# A minibinder on the helical face of a GIY-YIG domain

The binder covered a surface built around one target helix, where glutamates sat beside hydrophobic side chains, along with nearby loops and part of a strand. The target was a GIY-YIG domain-containing protein from candidate division Zixibacteria bacterium RBG-1, possibly represented by just one domain. All structures and binding changes here were computed, and none was measured at the bench.

Target sequence: MNNWTKWIPFPKPEEIRQIEAPKDFGVYQLRNTRTNEYVLFGIGGNLNERMKSLMPKPYGIGTRNNTEKREYVLANHKDIKYRITSTQNREEAKRIEENLKAQNNHIFNT

Starting binder, 78 residues: QQQLQFLLMLAEAELILASDDIAPAEEFLKRLRGYYRQMFKQATETGNEAEIAMARYQMQLYFEYRRKLRERRRAQQQ

A model of the two together, with the target as the first chain:
């Protein structure tokens, strides 16, 4: 069983750079508590840095072209909670990510 | 003016949701998304807080439409 944190409120867009996340390998998952929908998941070698990219500019730091995920987070941040689990390496994080993807129940299931 | 155009598009979205055929919804989602993205880009380039708030509100409405569409598709498959 993975050792997930409890569900934590997502920060305001203006506060995304202060998001509470470890600077470790791991996995993150987002849920919309108003609609009871799983939103998205992902992995990173530094979860703290990776999660700052979940908001679009000018709030976040990401440069990727997958903007609809970030737009969703910006639009719905008040209803979003996230959780994380640290891993020893990227391969462990990838296995957990693959398990989440296989559930096929996230709005953004990629 | 731009707000009026977005509201008219939302009225069209409600008509799609009310119809027996929701096949047009995919193309319509692209139009809504293009519209709020243009608004958000313009607002953030100028730094106008009222325009940013309006663009974020339009994003919320778009995602609410997507959610209703998901629910409608689920109901049709039962």
């Amino acid at each position: 069983m993975n050792n997930w944190t409890k569900w934590i409120p997502f920060p305001k867009p203006e506060e995304i750079r202060q998001i509470e996340a470890p600077k470790d390998f791991g996995v993150y998952q987002l849920r919309n508590t108003r609609t009871n929908e799983y939103v998205l998941f992902g992995i990173g070698g530094n979860l703290n840095e990776r999660m700052k990219s979940l908001m679009p500019k000018p709030y976040g730091i990401g440069t990727r072209n997958n903007t609809e995920k970030r737009e969703y987070v910006l639009a719905n941040h008040k209803d979003i909670k996230y959780r994380i689990t640290s891993t020893q390496n990227r391969e462990e994080a990838k296995r957990i990510e693959e398990n989440l993807k296989a559930q096929n129940n996230h709005i953004f299931n990629t | 003016q731009q707000q009026l155009q977005f509201l008219l598009m939302l009225a069209e979205a409600e008509l799609i949701l009310a119809s027996d055929d929701i096949a047009p919804a995919e193309e319509f989602l692209k139009r809504l998304r293009g519209y709020y993205r243009q608004m958000f880009k313009q607002a953030t380039e100028t730094g106008n807080e009222a325009e940013i708030a309006m663009a974020r509100y339009q994003m919320q409405l778009y995602f609410e439409y997507r959610r209703k569409l998901r629910e409608r598709r689920r109901a049709q498959q039962q």

The binder faced the target with its second and third helices. Each variant was compared with the parent, the best design up to that point. Below, binder residues are given by position, while names such as E68 refer to the target.

## The face of the target helix

Variant 1 swapped F to Y at position 40, F to L at 63 and R to Y at 66. The phenylalanine at 40 had rested on P58 and L74, the one at 63 on E68, E71, Y72 and A75, and the arginine had paired with E68. The combination was predicted to reduce affinity sharply, and the parent stayed. No reliable complex emerged, though a smaller side chain at 63 and a lost charge at 66 were plausible causes.

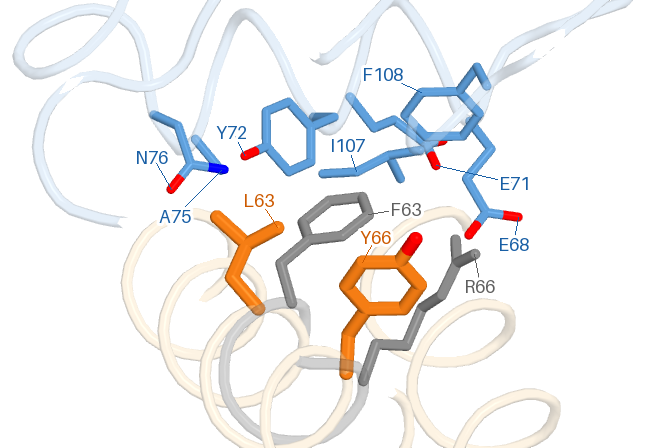
F to L at 63 and R to Y at 66 are overlaid on the parent's pose near E68, E71 and Y72, with old side chains gray, new ones orange and target residues blue. Here and below, any dashes link polar atoms that lie close in one sampled model; a bond that most other predictions lack is treated as absent in the text.

Variant 2 swapped Q to T at position 60, F to R at 63 and E to D at 64. The old residues had grazed A75, covered the target helix and paired with R34, respectively. The modelled hold was much looser, with no dependable placement. Arginine might have suited the nearby glutamates, but probably replaced the ring's packing poorly.

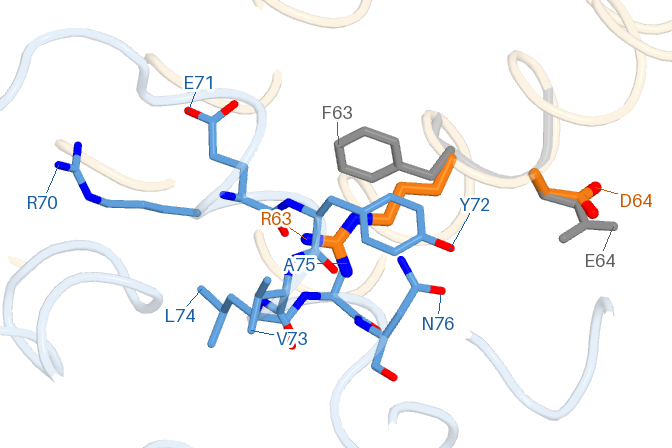
F to R at 63 and E to D at 64 are overlaid on the parent's pose near E71, Y72 and A75.

Variant 3 swapped R to D at position 33, F to R at 40 and R to Q at 66. Both arginines had formed salt bridges with E68, and the ring had touched P58 and L74. For predicted binding, this was very harmful. The pose was unresolved, but aspartate would be expected to repel E68, and the new arginine put charge by a hydrophobic patch.

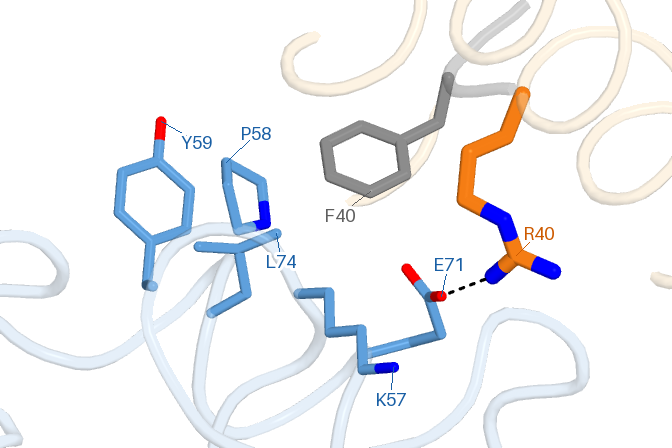
F to R at 40 is shown with K57, P58 and L74.

Variant 4 swapped R to K at position 33, F to L at 63 and E to I at 64, which had engaged E68, the helix face and R34, respectively. It was computed to lower affinity greatly and yielded no trustworthy structure. Lysine preserved the charge at 33, so suspicion fell more on the missing ring and acid.

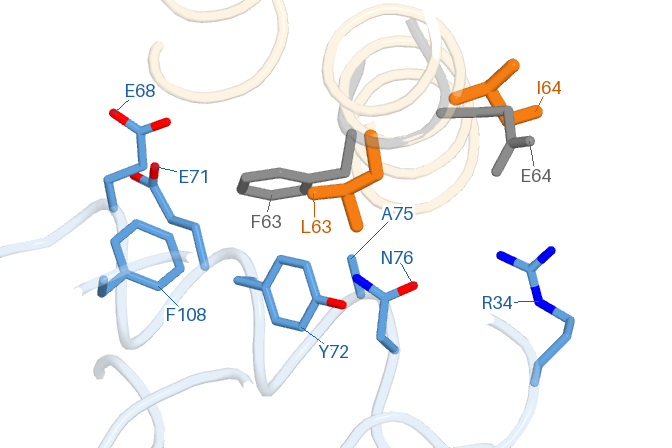
F to L at 63 and E to I at 64 are overlaid on the parent's pose near R34, E68 and Y72.

Variant 5 altered the same contacts with R to A at position 33, F to I at 63 and E to S at 64. The predicted grip was far looser, and the binder's placement was uncertain. Alanine and serine could not form salt bridges, and isoleucine offered no flat aromatic face.

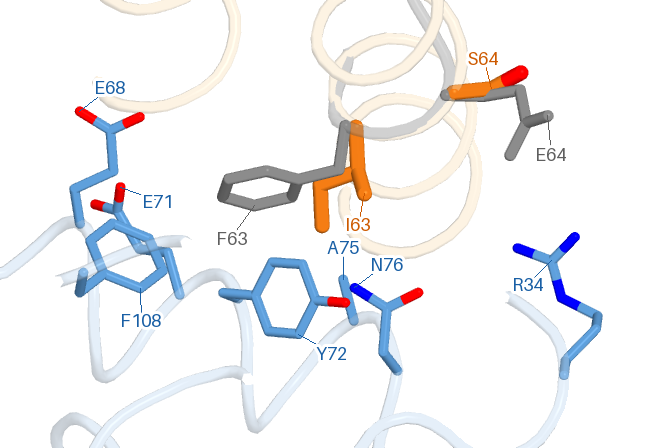
F to I at 63 and E to S at 64 are overlaid on the parent's pose near R34, E71 and Y72.

Variant 6 swapped R to P at position 37, M to Q at 59 and R to G at 67. Position 37 had paired with E71, 59 had lain against E71 and L74, and 67 had touched T35 and E37, close to the like charge of R34. The swaps badly harmed modelled binding, leaving no credible pose. Proline and glycine both tend to destabilize helices, so the binder's fold may have suffered along with its contacts.

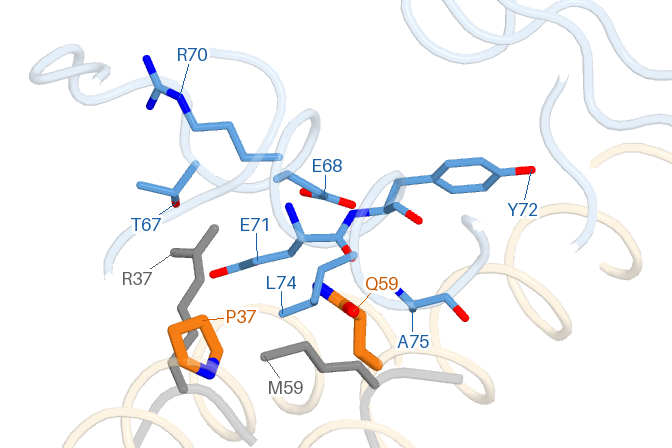
M to Q at 59 and R to P at 37 are overlaid on the parent's pose near E68, E71 and L74.

## The P58 loop and the central glutamates

Variant 7 swapped F to Y at position 40, K to E at 41 and E to D at 64. The phenylalanine had contacted P58 and L74, the lysine had no steady partner, and the glutamate had paired with R34. This was predicted to enhance affinity, and all three swaps entered the new parent.

Tyrosine kept the L74 contact and hydrogen-bonded to the K57 backbone, while aspartate preserved the R34 salt bridge. The arginine at 56 lost its hydrogen bond to Y59. A hydroxyl anchoring the loop was a plausible source of the gain, though it was not isolated. The result also suggested that the setbacks in variants 1 and 2 owed more to their other swaps.

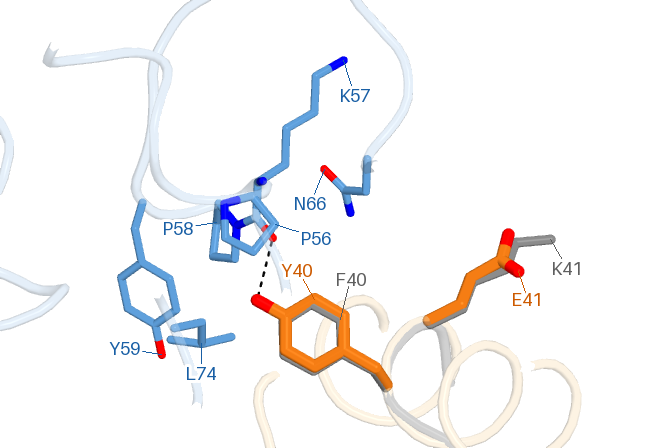
F to Y at 40 and K to E at 41 are shown with K57, P58 and L74.

Variant 8 swapped Y to W at position 36, Y to F at 40 and F to E at 63. The tyrosines had hydrogen-bonded to E71 and the K57 backbone, respectively, and the phenylalanine had covered E68, E71 and Y72. The computed hold was much looser, with no settled pose. Both hydroxyls were gone, and the new acid probably faced repulsion from the target's glutamates.

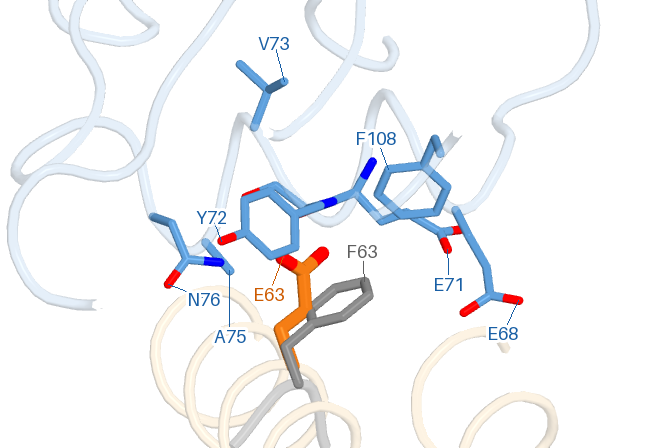
F to E at 63 is overlaid on the parent's pose near E68, E71 and Y72.

Variant 9 swapped R to S at position 37, Y to R at 62 and F to Y at 63. These had supplied a salt bridge to E71, a hydrogen bond to E68 and packing on the helix. The effect on predicted binding was severely harmful. No convincing complex formed, but serine was likely too short to reach E71.

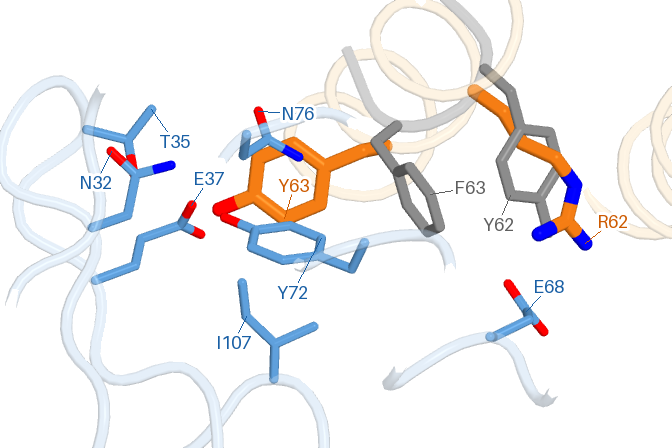
F to Y at 63 and Y to R at 62 are overlaid on the parent's pose near E37, E68 and Y72.

Variant 10 swapped Y to E at position 40, F to Y at 63 and R to Q at 67. The old residues had met K57 and L74, the helix face, and T35 and E37, respectively. Expected affinity dropped steeply, and the pose was undetermined. Glutamate was probably a poor partner for L74, so the added hydroxyl at 63 could not be judged separately.

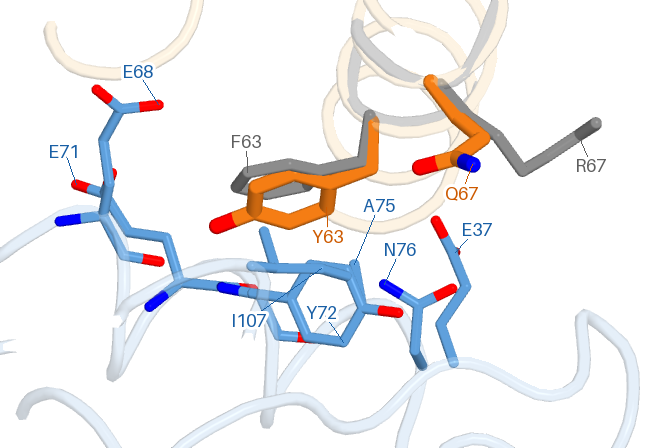
F to Y at 63 and R to Q at 67 are overlaid on the parent's pose near E37, E68 and Y72.

Variant 11 swapped R to H at position 37, Y to H at 62 and R to Q at 70. Position 37 had paired with E71, 62 had hydrogen-bonded to E68, and 70 had paired with E37 while resting on I107. The modelled grip was far looser.

Histidine at 37 offered E71 only a hydrogen bond, histidine at 62 scarcely reached E68, and glutamine found no steady partner. The arginine at 33 moved from E68 to E71, and the tyrosine at 40 picked up P56. Shorter, largely neutral side chains apparently served this acidic surface less well.

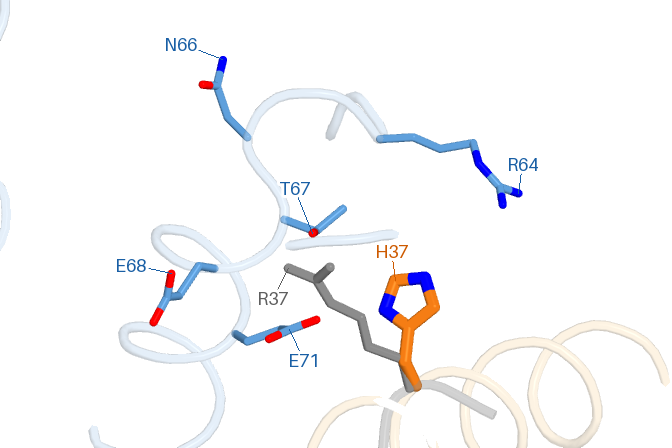
R to H at 37 is shown with T67, E68 and E71.

## Around L74 and the end of the helix

Variant 12 swapped I to M at position 52, Q to H at 60 and E to L at 71. The isoleucine had only brushed Y59, the glutamine had only brushed A75, and the binder's glutamate had no steady contact. For predicted binding, the set was beneficial, and this variant became the parent.

Methionine packed against Y59, histidine hydrogen-bonded to N76 and the A75 backbone, and leucine stayed clear of the target. The tyrosine at 40 gained packing on P56 and K57, and the arginine at 56 regained its bond to Y59. Position 44 lost touch with P58, while the arginine at 67 no longer crowded R34. Firmer contacts at the rim probably helped, though no one swap could take the credit.

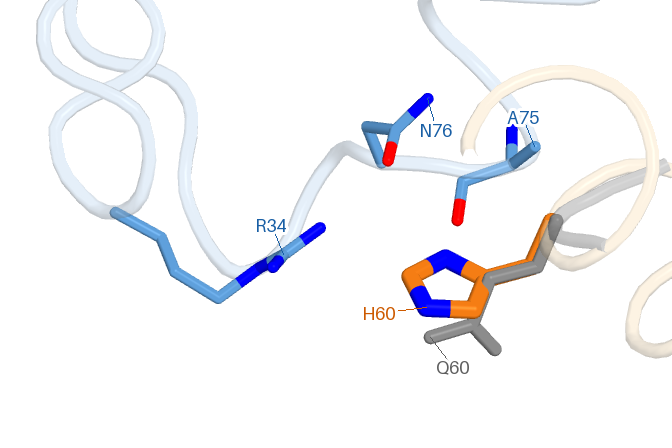
Q to H at 60 is shown with R34, A75 and N76.

Variant 13 swapped R to L at position 33, R to I at 56 and M to F at 59. Position 33 had paired with E68, 56 had engaged E14, Y59 and L74, and 59 had lain on E71 and L74. It was predicted to be strongly affinity-reducing and gave no reliable pose. Hydrophobic replacements likely left E68 and E14 short of charged partners.

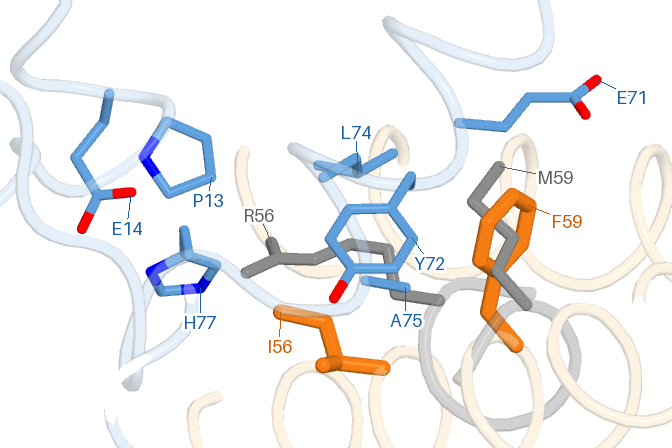
R to I at 56 and M to F at 59 are shown with E14, E71 and L74.

Variant 14 swapped M to T at position 9, E to G at 45 and M to F at 59. Only the last had made steady contacts, with E71 and L74. The computed hold was much looser.

Phenylalanine touched E71 but missed L74, and the other new residues stayed off the target. The tyrosine at 36 lost E71, the arginine at 33 switched from E68 to E71, and position 44 regained P58. A rigid ring may have fitted worse than flexible methionine, although the other swaps could have weakened the binder's helices.

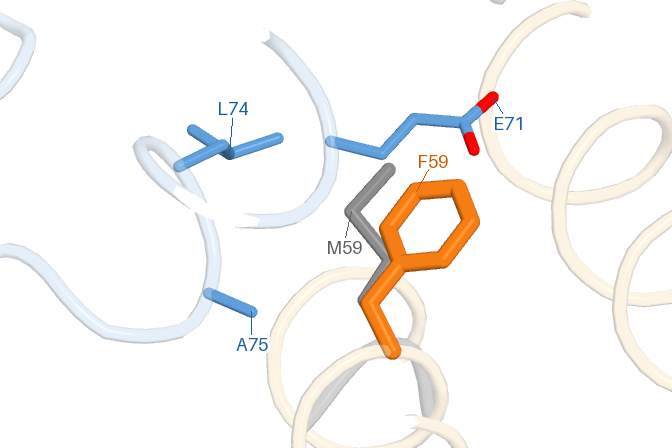
M to F at 59 is shown with E71, L74 and A75.

## The charged partners and aromatic contacts

Variant 15 swapped R to M at position 33, R to V at 37 and R to M at 66. Positions 33 and 66 had paired with E68, and 37 with E71. This was very harmful to modelled binding, and no dependable complex appeared. Every swap removed a positive charge facing a glutamate, which nonpolar bulk apparently could not replace.

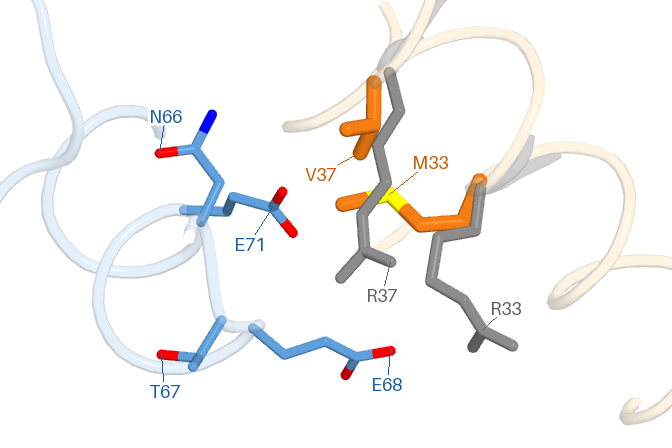
R to V at 37 and R to M at 33 are overlaid on the parent's pose near E68 and E71.

Variant 16 swapped M to R at position 52, F to L at 63 and R to I at 70. These had touched Y59, the helix face, and E37 and I107, respectively. Predicted affinity fell sharply, with the placement left unclear. Losing the central ring together with the E37 salt bridge was a likely explanation.

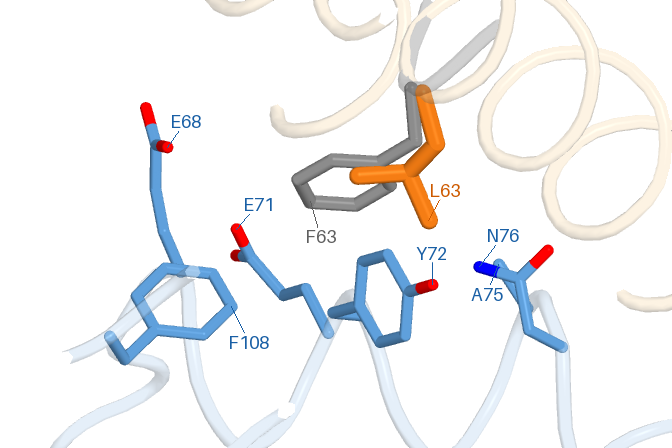
F to L at 63 is overlaid on the parent's pose near E68, E71 and Y72.

Variant 17 swapped Y to F at position 36, Y to R at 40 and R to E at 67. Position 36 had hydrogen-bonded to E71, 40 had spanned P56, K57, P58 and L74, and 67 had touched T35 and paired with E37. The expected grip was far looser, without a credible pose. Phenylalanine could not hydrogen-bond to E71, and the new charges may have been repelled by K57 and E37.

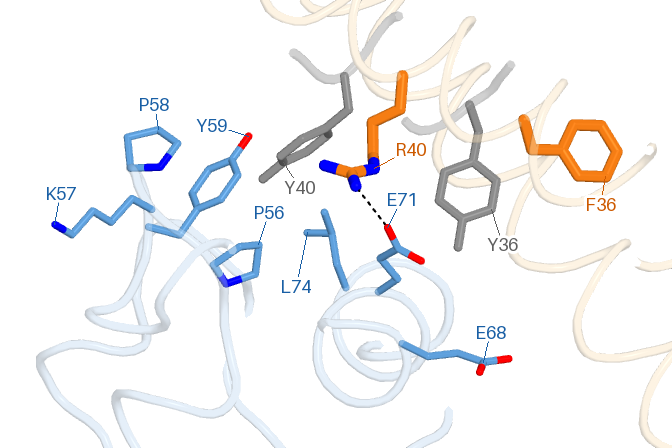
Y to R at 40 and Y to F at 36 are shown with K57, P58, E71 and L74.

Variant 18 swapped Y to F at position 40, D to E at 64 and L to E at 71, restoring the starting residues there. The tyrosine had held the P58 loop and L74, the aspartate had paired with R34, and the leucine had no steady partner. For computed binding, the reversal was highly harmful.

The binder shifted, putting phenylalanine on L74 and A75 and the glutamate at 64 near the like charge of E37, while position 71 remained unengaged. Positions 56 and 59 lost L74, and 56 also lost Y59. Position 59 gained Y72 and A75, and 63 reached I107. The tyrosine and the shorter acid may have helped fix the binder's alignment in this parent.

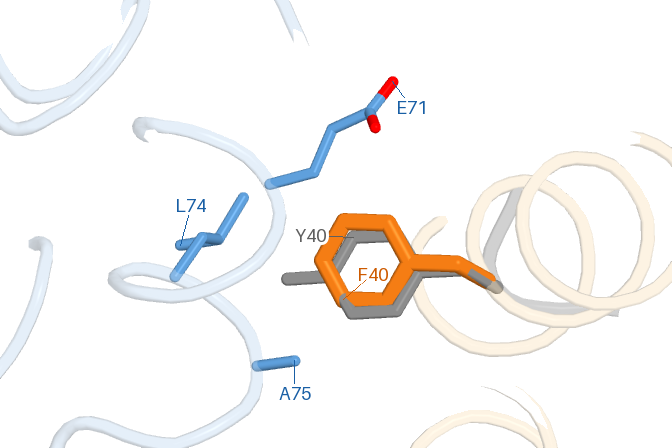
Y to F at 40 is shown near E71, L74 and A75, with the old binder overlaid on the new pose.

Variant 19 swapped R to M at position 37, F to L at 63 and D to N at 64. These had paired with E71, covered E68, E71 and Y72, and paired with R34, respectively. It was predicted to reduce affinity greatly.

In a displaced pose, methionine touched E71 without a salt bridge, leucine lay on Y72 and I107, and asparagine had no steady partner. Position 36 lost its packing on E71, and 40 lost P56 and its bond to K57. Positions 40 and 56 reached A75, and 33 paired with E71. Removing the charges and the ring together probably let the binder slide.

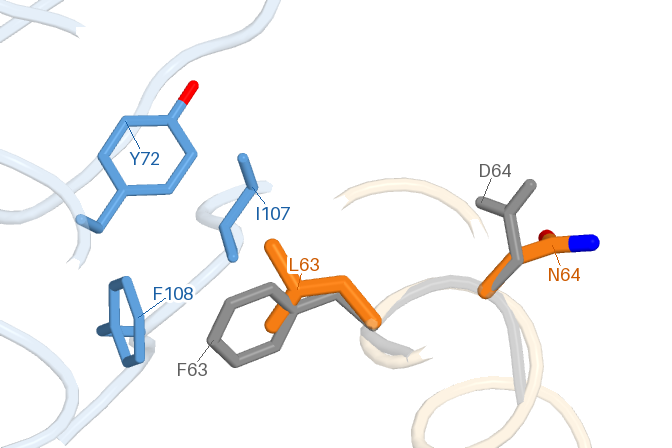
F to L at 63 and D to N at 64 are shown near Y72, I107 and F108, with the old binder overlaid on the new pose.

## The whole interface

Variant 12 was the best design overall, with a confidently modelled interface and better predicted binding than the start. It carried tyrosine at 40, glutamate at 41, methionine at 52, histidine at 60, aspartate at 64 and leucine at 71.

Final sequence: QQQLQFLLMLAEAELILASDDIAPAEEFLKRLRGYYRQMYEQATETGNEAEMAMARYQMHLYFDYRRKLRLRRRAQQQ

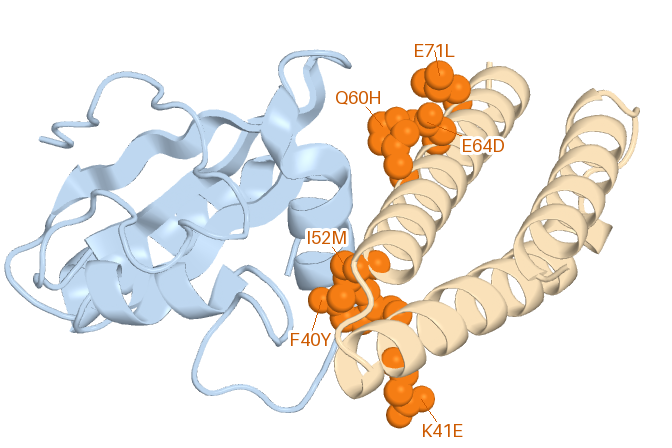
The whole final complex is shown with the target pale blue, the binder pale orange and side chains that differ from the start as orange spheres.

Because swaps always came in groups, the preferences at individual positions remained inferences. The predictions favored long, positive side chains facing the target's acids: arginine at 33 and 66 for E68, at 37 for E71, at 56 for E14, and at 67 and 70 for E37. Tyrosines at 36 and 62 added hydrogen bonds to E71 and E68, and aspartate at 64 complemented R34.

At the center, they favored phenylalanine at 63 across the target helix and flexible methionine at 59 against E71 and L74. Every variant that replaced either was predicted to bind far worse. At the rim, they favored side chains that reached a definite partner: tyrosine at 40 for the P58 loop, methionine at 52 for Y59, and histidine at 60 for A75 and N76. They weighed against neutralizing or reversing the paired charges, placing a charge at 40 or 63, and putting proline or glycine into the binding helices.